The two chains, numbered in order along each one:

Target, a class I SAM-dependent methyltransferase from Psychrosphaera: MSDSWDDYADGWDDNKDVQKYAQLAFNSLIQKVNCKGLNVLDFGCGTGLLTEKLSTVCNQIVAIDPSVKMAEILSQKHLTNVKVVADYLTPESIQQHVELQQSFDLIVASSVCSFLPNYPKSLSLLTSLLAPNGHWVQWDWAAKNEGDFGLTKQSIEQALIISGLNKRALDVNFSMKAKEEVMDVYIAHGIKPA
Starting binder, a 93-residue minibinder: SDEETEEILFERLFELAEEAEDIEEAAEELEELFEELGEEFSAEEVAEFMYLFFWIFIFGDPDALGSSDPPDVLSVLKELKNLVKELEEREEN

Folding the sequences together gives this model.
């Protein structure tokens, strides 16, 4: 009988590549943003590998992911400065979760935006949750051409413009060796105007 | 429940991974799955499926999944991305 979702989900945190991605993302974040004392939204948090690292340096974290299983795994880590929301981010879910009814100093999205049905629309909504001068930081698989898996630099730039964020940086941040492929990861850093 | 939905998506993911042996076969199975998903799942749910599929097959252990020759994952992910766009357009209409 085939492996189950339970077996794979339980081993997710032990996956070396998922751990490496989270560590590389965190290392680049703390070089770009002084996280001490910030209130953070971790959008698409998964099991919380990046959330755990953020919890050591940030004031408070709200971590949101639509996967009930992933959110449960993160909740069981008992991080005292983290609030977990198992839901999609929509205007409706913001109304239903008091944790989302604030302005965040920093919003991060690690390996999430390339999977969103409508990335510019989601980023615009996320930007509405940023405080003035707040930071947006995303990491996404680099697509070479429009339509390929991942996000192109052009699509990221357009989403930042549509959302009213000032681009601070957009670069290849690191690469991962995956089977027969070397896959680049972009970092994009945007600032909400005052 | 979203938990039951995740189980169904994950089981379909495993079936696709075990059955597909080349890009043409993967495309056929994806189209069949697309028809089922489009009737039962939102664009957001298919996007979650695409996320799980990526991590399982790009960075997972093929032997742990029972497949010695995994499908061309990037081509399948491109088709799933197109499906998500189509579902998003239908939901907005």
């Amino acid at each position: 009988m085939s492996d189950s979702w339970d077996d794979y989900a339980d081993g997710w945190d032990d996956n070396k590549d998922v751990q490496k991605y989270a560590q590389l993302a965190f290392n680049s974040l703390i070089q770009k943003v002084n996280c001490k004392g910030l209130n953070v939204l971790d959008f698409g948090c998964g099991t919380g590998l990046l959330t755990e690292k953020l919890s050591t340096v940030c004031n408070q974290i709200v971590a949101i992911d639509p996967s009930v299983k992933m959110a449960e795994i993160l909740s069981q880590k008992h991080l005292t400065n983290v609030k977990v929301v198992a839901d999609y981010l929509t205007p409706e879910s913001i109304q239903q979760h008091v944790e989302l009814q604030q302005s965040f100093d920093l919003i991060v999205a690690s390996s999430v935006c390339s999977f969103l049905p409508n990335y510019p629309k989601s980023l615009s909504l996320l930007t509405s949750l940023l405080a003035p001068n707040g930071h947006w930081v995303q990491w996404d698989w680099a697509a070479k051409n429009e339509g390929d898996f991942g996000l192109t630099k052009q699509s990221i730039e357009q989403a930042l413009i549509i959302s009213g964020l000032n681009k601070r940086a957009l670069d290849v941040n690191f690469s991962m060796k995956a089977k027969e492929e070397v896959m680049d990861v972009y970092i994009a850093h945007g600032i909400k105007p005052a | 429940s979203d938990e039951e939905t995740e189980e169904i998506l994950f089981e379909r993911l495993f079936e696709l991974a075990e059955e597909a042996e080349d890009i043409e076969e993967a495309a056929e199975e994806l189209e069949e799955l697309f028809e089922e998903l489009g009737e039962e799942f939102s664009a957001e749910e298919v996007a979650e499926f695409m996320y799980l599929f990526f991590w399982i097959f790009i960075f997972g252990d093929p032997d742990a999944l029972g497949s010695s020759d995994p499908p061309d994952v990037l081509s399948v992910l491109k088709e799933l991305k197109n499906l998500v766009k189509e579902l998003e357009e239908r939901e907005e209409n």

Enzymes of this class transfer methyl groups from S-adenosylmethionine. The site on the target is largely greasy and aromatic (W5, Y8, W12, Y21, F115, W141, F149, M176, M183), with charge at its edges (D6, D17, D148, K179, E181). The starting binder covered it mostly with helix 3, where F54, W55 and F59 formed the core. Helix 1 lay near the target's W5, and helix 4 ran along the target's F149, D148 and P117. Everything here, poses and binding effects alike, was predicted on a computer; nothing was measured.

The first candidate carried Y to K at position 51 and I to L at position 56, both in helix 3. Y51 had packed on the target's W12 and F115, and I56 on its Y8. The likely effect of this pair was much weaker predicted binding, so the starting design stayed the running best. K51 paired with the target's D65 and kept F115 but lost W12, L56 had no steady contact, and the pose shifted. Probably a charged chain was a poor swap for an aromatic one here.

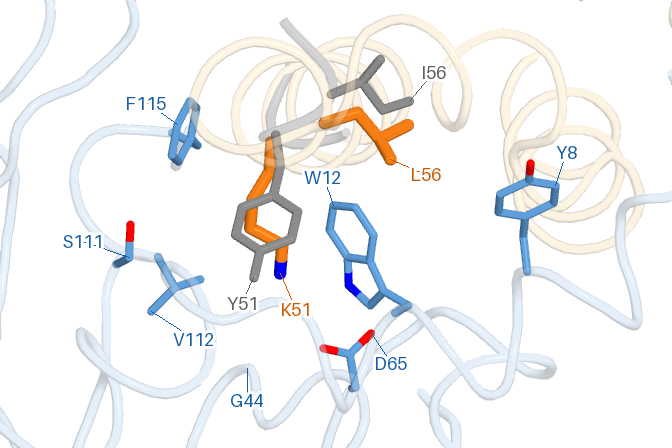
Y to K at position 51 and I to L at position 56, old side chains gray, new ones orange, and target residues including Y8, W12, D65 and F115 blue. In every panel, a dashed line is a polar contact in that particular model; the discussion ignores those that don't recur across predictions.

Next came D to S at position 69 and P to L at position 70, in the loop after helix 3. Neither old residue had a steady target contact. Predicted binding after the two edits was stronger, and both were carried forward. L70 now packed on the target's A178, E181 and M183, while S69 made only slight contact with K179. The new greasy contact may explain the gain, though the edits weren't separated.

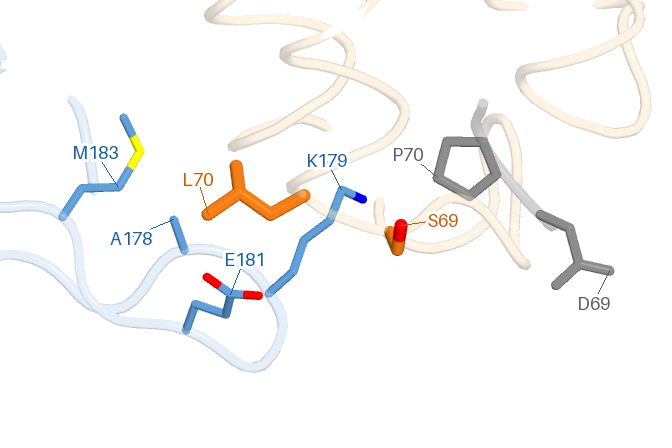
D to S at position 69 and P to L at position 70, with the old binder laid onto the new pose, near the target's A178, K179, E181 and M183.

The next candidate tried F to M at position 54 and F to K at position 59. F54 had packed on the target's F115, W141, F149 and M183; F59 on D17, W141, M176 and A178. Our model suggested that the pair badly hinders recognition of the target, so it was dropped. Neither new side chain could be placed reliably. Losing two aromatic rings, one to a charge, plausibly undid the core.

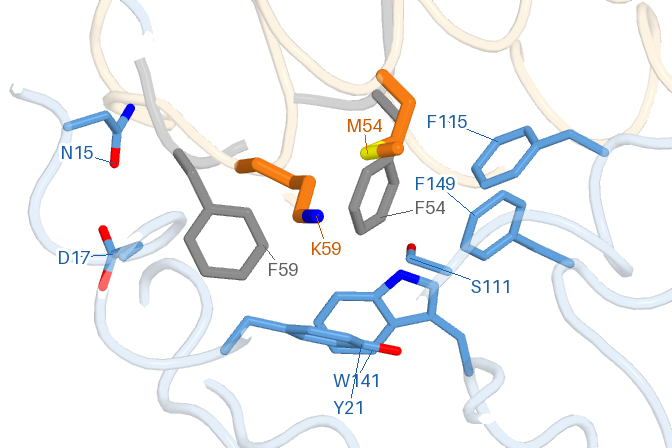
F to M at position 54 and F to K at position 59, the variant laid onto the earlier design's pose, near the target's F115, W141 and F149.

Then E to H at position 11, in helix 1, was paired with Y to M at position 51. E11 had only brushed the target's S2, while Y51 packed on W12 and F115. The pair seemed to leave predicted affinity about intact, and the running best didn't change. M51 kept F115 and lost W12; H11 had no steady contact. An uncharged, greasy chain probably suits position 51 well enough.

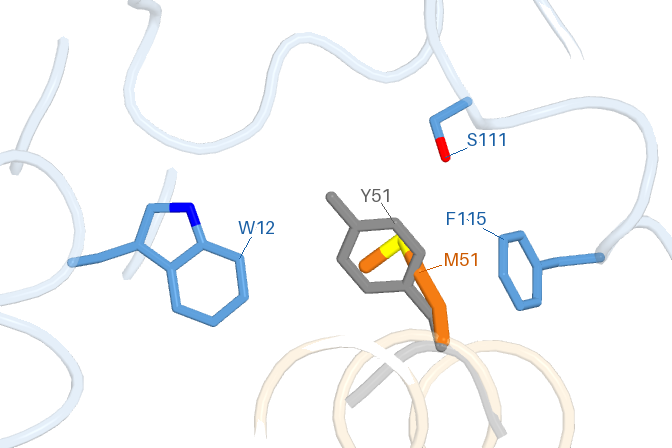
Y to M at position 51, with the target's W12, S111 and F115.

A to K at position 43 and F to Y at position 54 came next. A43 had packed on the target's P117, and F54 sat in its aromatic pocket. Introduced into this binder, the pair was a large predicted setback and was not kept. Neither new residue had a dependable placement, so the contacts can't say which edit did the harm.

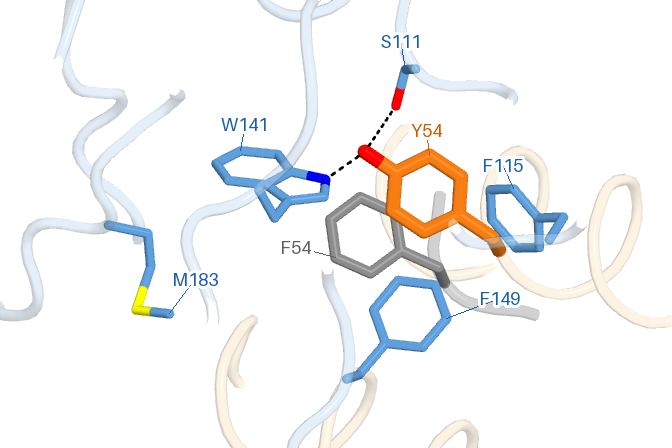
F to Y at position 54, with the target's S111, F115, W141, F149 and M183.

Another candidate combined L to Q at position 52, which had packed on the target's W5 and W12, with L to Y at position 77 in helix 4, which had packed on F149. These changes seemed to hurt predicted binding badly, and the running best held. Y77 actually gained contacts with the target's S114, F115 and D148, but Q52 lost W12. A polar chain between two tryptophans is a plausible culprit, though not an isolated one.

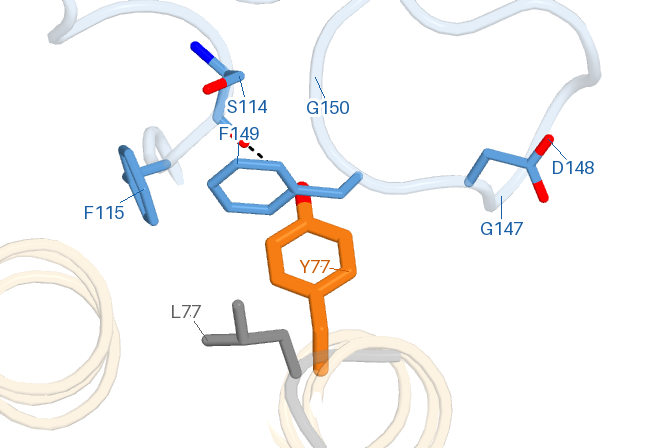
L to Y at position 77, with the target's S114, F115, D148 and F149 among the residues drawn.

I to K at position 56 was then paired with S to P at position 68. I56 had packed on the target's Y8, and S68 hydrogen-bonded to its K179. The likely effect was far weaker predicted binding, and neither edit was kept. K56 still packed on Y8, and P68 kept a backbone hydrogen bond to K179, so the contacts at these positions don't explain the size of the drop.

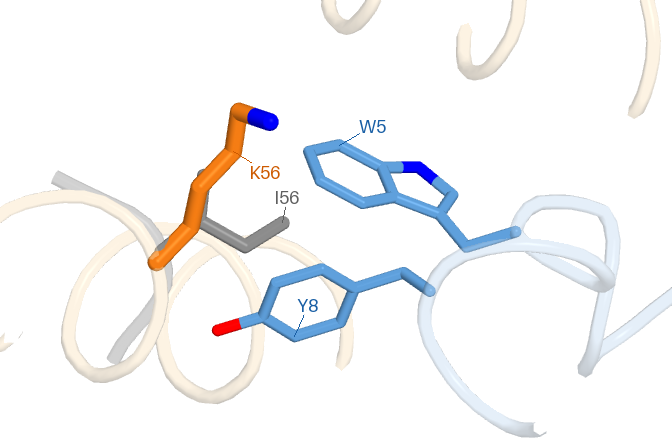
I to K at position 56, with the target's W5 and Y8.

Two helix 4 edits followed: L to F at position 74, which had packed on the target's F149, and V to Y at position 84, which had packed on P117. Predicted binding after them was much weaker, so they were discarded. Both larger side chains added a neighbor, M183 for F74 and L116 for Y84, but contacts from helix 3 to Y88, F115 and A178 were lost. Perhaps the extra bulk disturbed the fit.

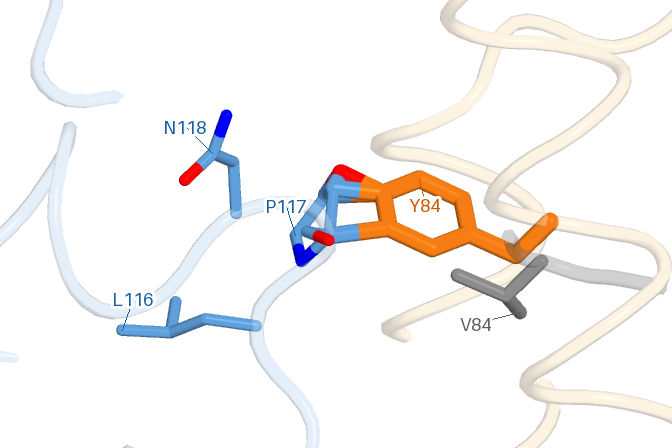
V to Y at position 84, with the target's L116, P117 and N118.

F to Y at position 54 returned, now with E to L at position 92, where the glutamate had hydrogen-bonded to the target's N118. Our model suggested that this pair hinders recognition, and it was set aside. Y54 hydrogen-bonded to the target's S111 and W141 but lost M183, while L92 only grazed K121. The added hydroxyl may fit this greasy pocket poorly.

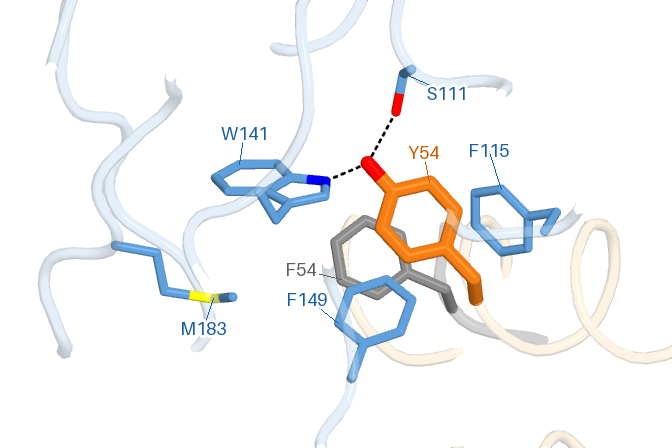
F to Y at position 54, with the target's S111, F115, W141, F149 and M183.

Next were E to D at position 11 and E to F at position 92. E11 had grazed the target's S2, and E92 had hydrogen-bonded to N118. The pair seemed to leave predicted affinity roughly intact, and the running best stood. D11 packed on M1, and F92 lightly touched K121. These contacts probably sit at the edge, where little depends on them.

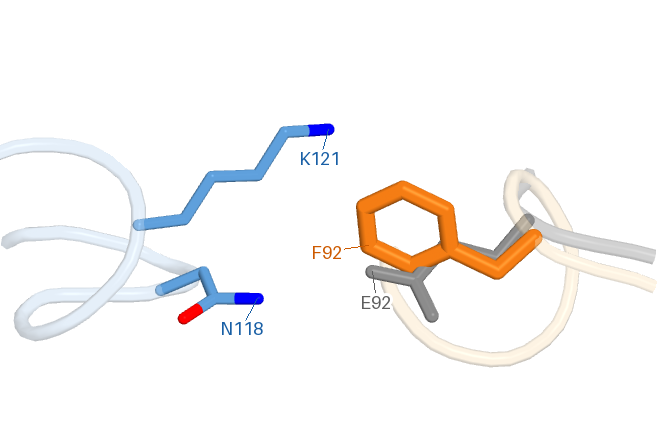
E to F at position 92, with the target's N118 and K121.

E to I at position 48 and L to M at position 52 were tried together. E48 had packed on the target's P66 and Y88 and hydrogen-bonded to Y88; L52 had packed on W5 and W12. Introduced into this binder, the pair was a nearly neutral predicted change and wasn't adopted. I48 lost the hydrogen bond but kept its packing, and M52 added M70. Similar greasy contact probably kept things level.

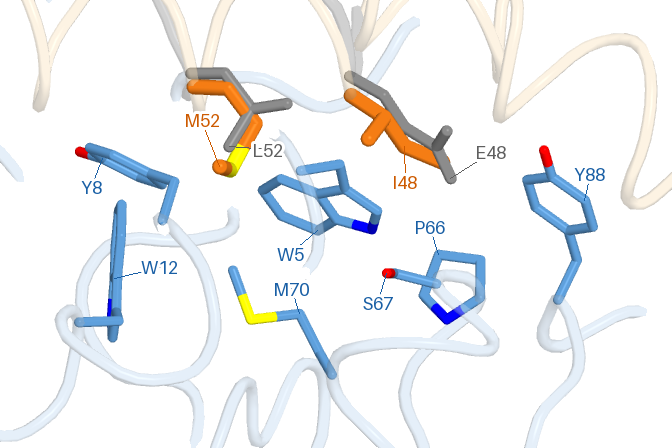
E to I at position 48 and L to M at position 52, with the target's W5, W12, P66, M70 and Y88 among the residues drawn.

E to D at position 11 came back, this time with S to L at position 68, whose serine had hydrogen-bonded to the target's K179. The changes seemed to help predicted binding, and both were carried forward. L68 held K179 through its backbone, and the binder's S1 gained hydrogen bonds to P66, V68 and Y88, although L70 lost A178 and M183. The S1 contacts may account for the gain, but neither edit was tested alone.

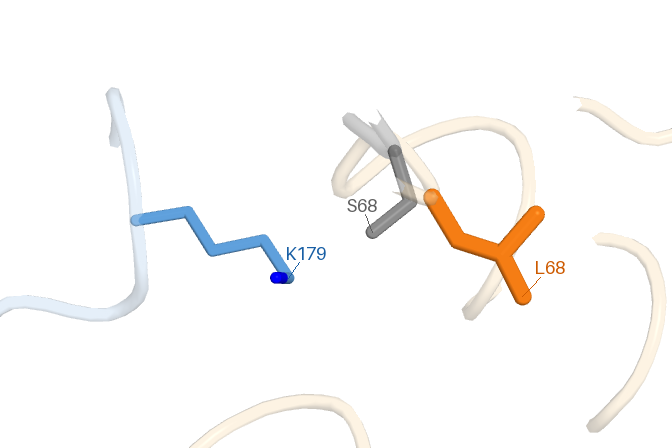
S to L at position 68, with the target's K179.

The following candidate had F to A at position 57, which had met the target's K179 through its backbone, and G to N at position 60, which had barely met Y8 and N15. The likely effect was much weaker predicted binding, so the running best remained. A57 kept its hydrogen bond and N60 gained several with Y8 and N15, yet S1 lost two and E6 stopped packing on W5. More contacts at position 60 evidently didn't compensate.

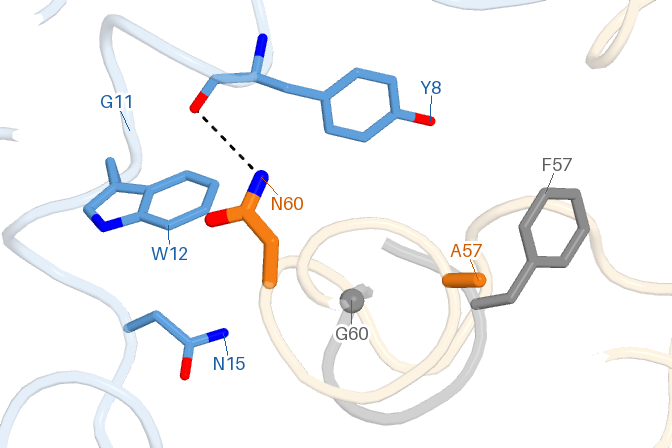
F to A at position 57 and G to N at position 60, with the target's Y8, G11, W12 and N15.

F to L at position 57 was then joined by L to M at position 77, which had packed on the target's F149. Predicted binding after the pair was about the same, and it wasn't adopted. L57 kept the backbone bond to K179, and M77 packed on F115 as well as F149. Both swaps stayed greasy, which likely explains the small effect.

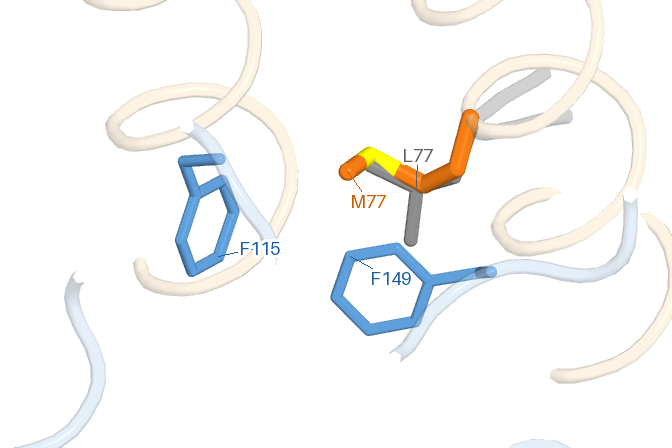
L to M at position 77, with the target's F115 and F149.

W to F at position 55 was paired with K to L at position 78. W55 had packed on the target's W12, V18, Y21 and W141, and K78 had formed a salt bridge with D148. Our model suggested that the pair strongly hinders recognition, and it was rejected. F55 lost Y21 and W141, and L78 lost the charge pairing. Either loss could matter.

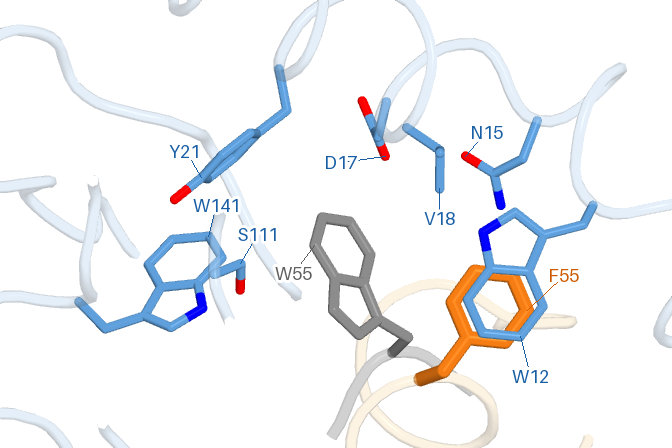
W to F at position 55, with the target's W12, V18, Y21 and W141 among the residues drawn.

That left the candidate with D11, L68, S69 and L70 as the best overall, predicted to bind far better than the start: SDEETEEILFDRLFELAEEAEDIEEAAEELEELFEELGEEFSAEEVAEFMYLFFWIFIFGDPDALGSLSLPDVLSVLKELKNLVKELEEREEN

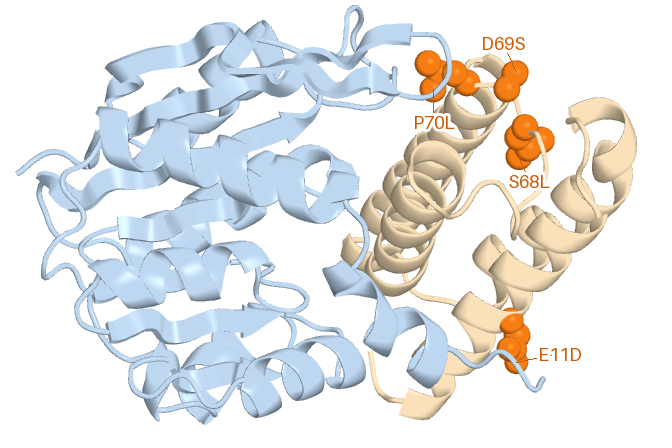
The whole final complex, target pale blue and binder pale orange, with the side chains that differ from the start as orange spheres.

So what does this target want? The predictions favor a greasy, aromatic helix 3. Keep F54, W55 and F59 against the target's F115, W141, F149 and their neighbors; every candidate that altered one of them ranked lower, though always alongside another edit. Position 51 tolerated methionine, but lysine appeared only in a failed pair. Position 52 likewise accepted methionine, while glutamine is suspect. I56 is best left alone, since leucine and lysine both sat in losing pairs. On helix 4, position 77 took methionine; keep L74 and V84 rather than testing bulk there, and keep K78 near the target's D148. Leucines at 68 and 70 came with the gains, so a greasy loop by K179 and E181 looks worthwhile. Positions 11, 48 and 92 seem forgiving. Avoid placing charge or extra polarity in the aromatic core, and don't assume that an added hydrogen bond pays for lost packing.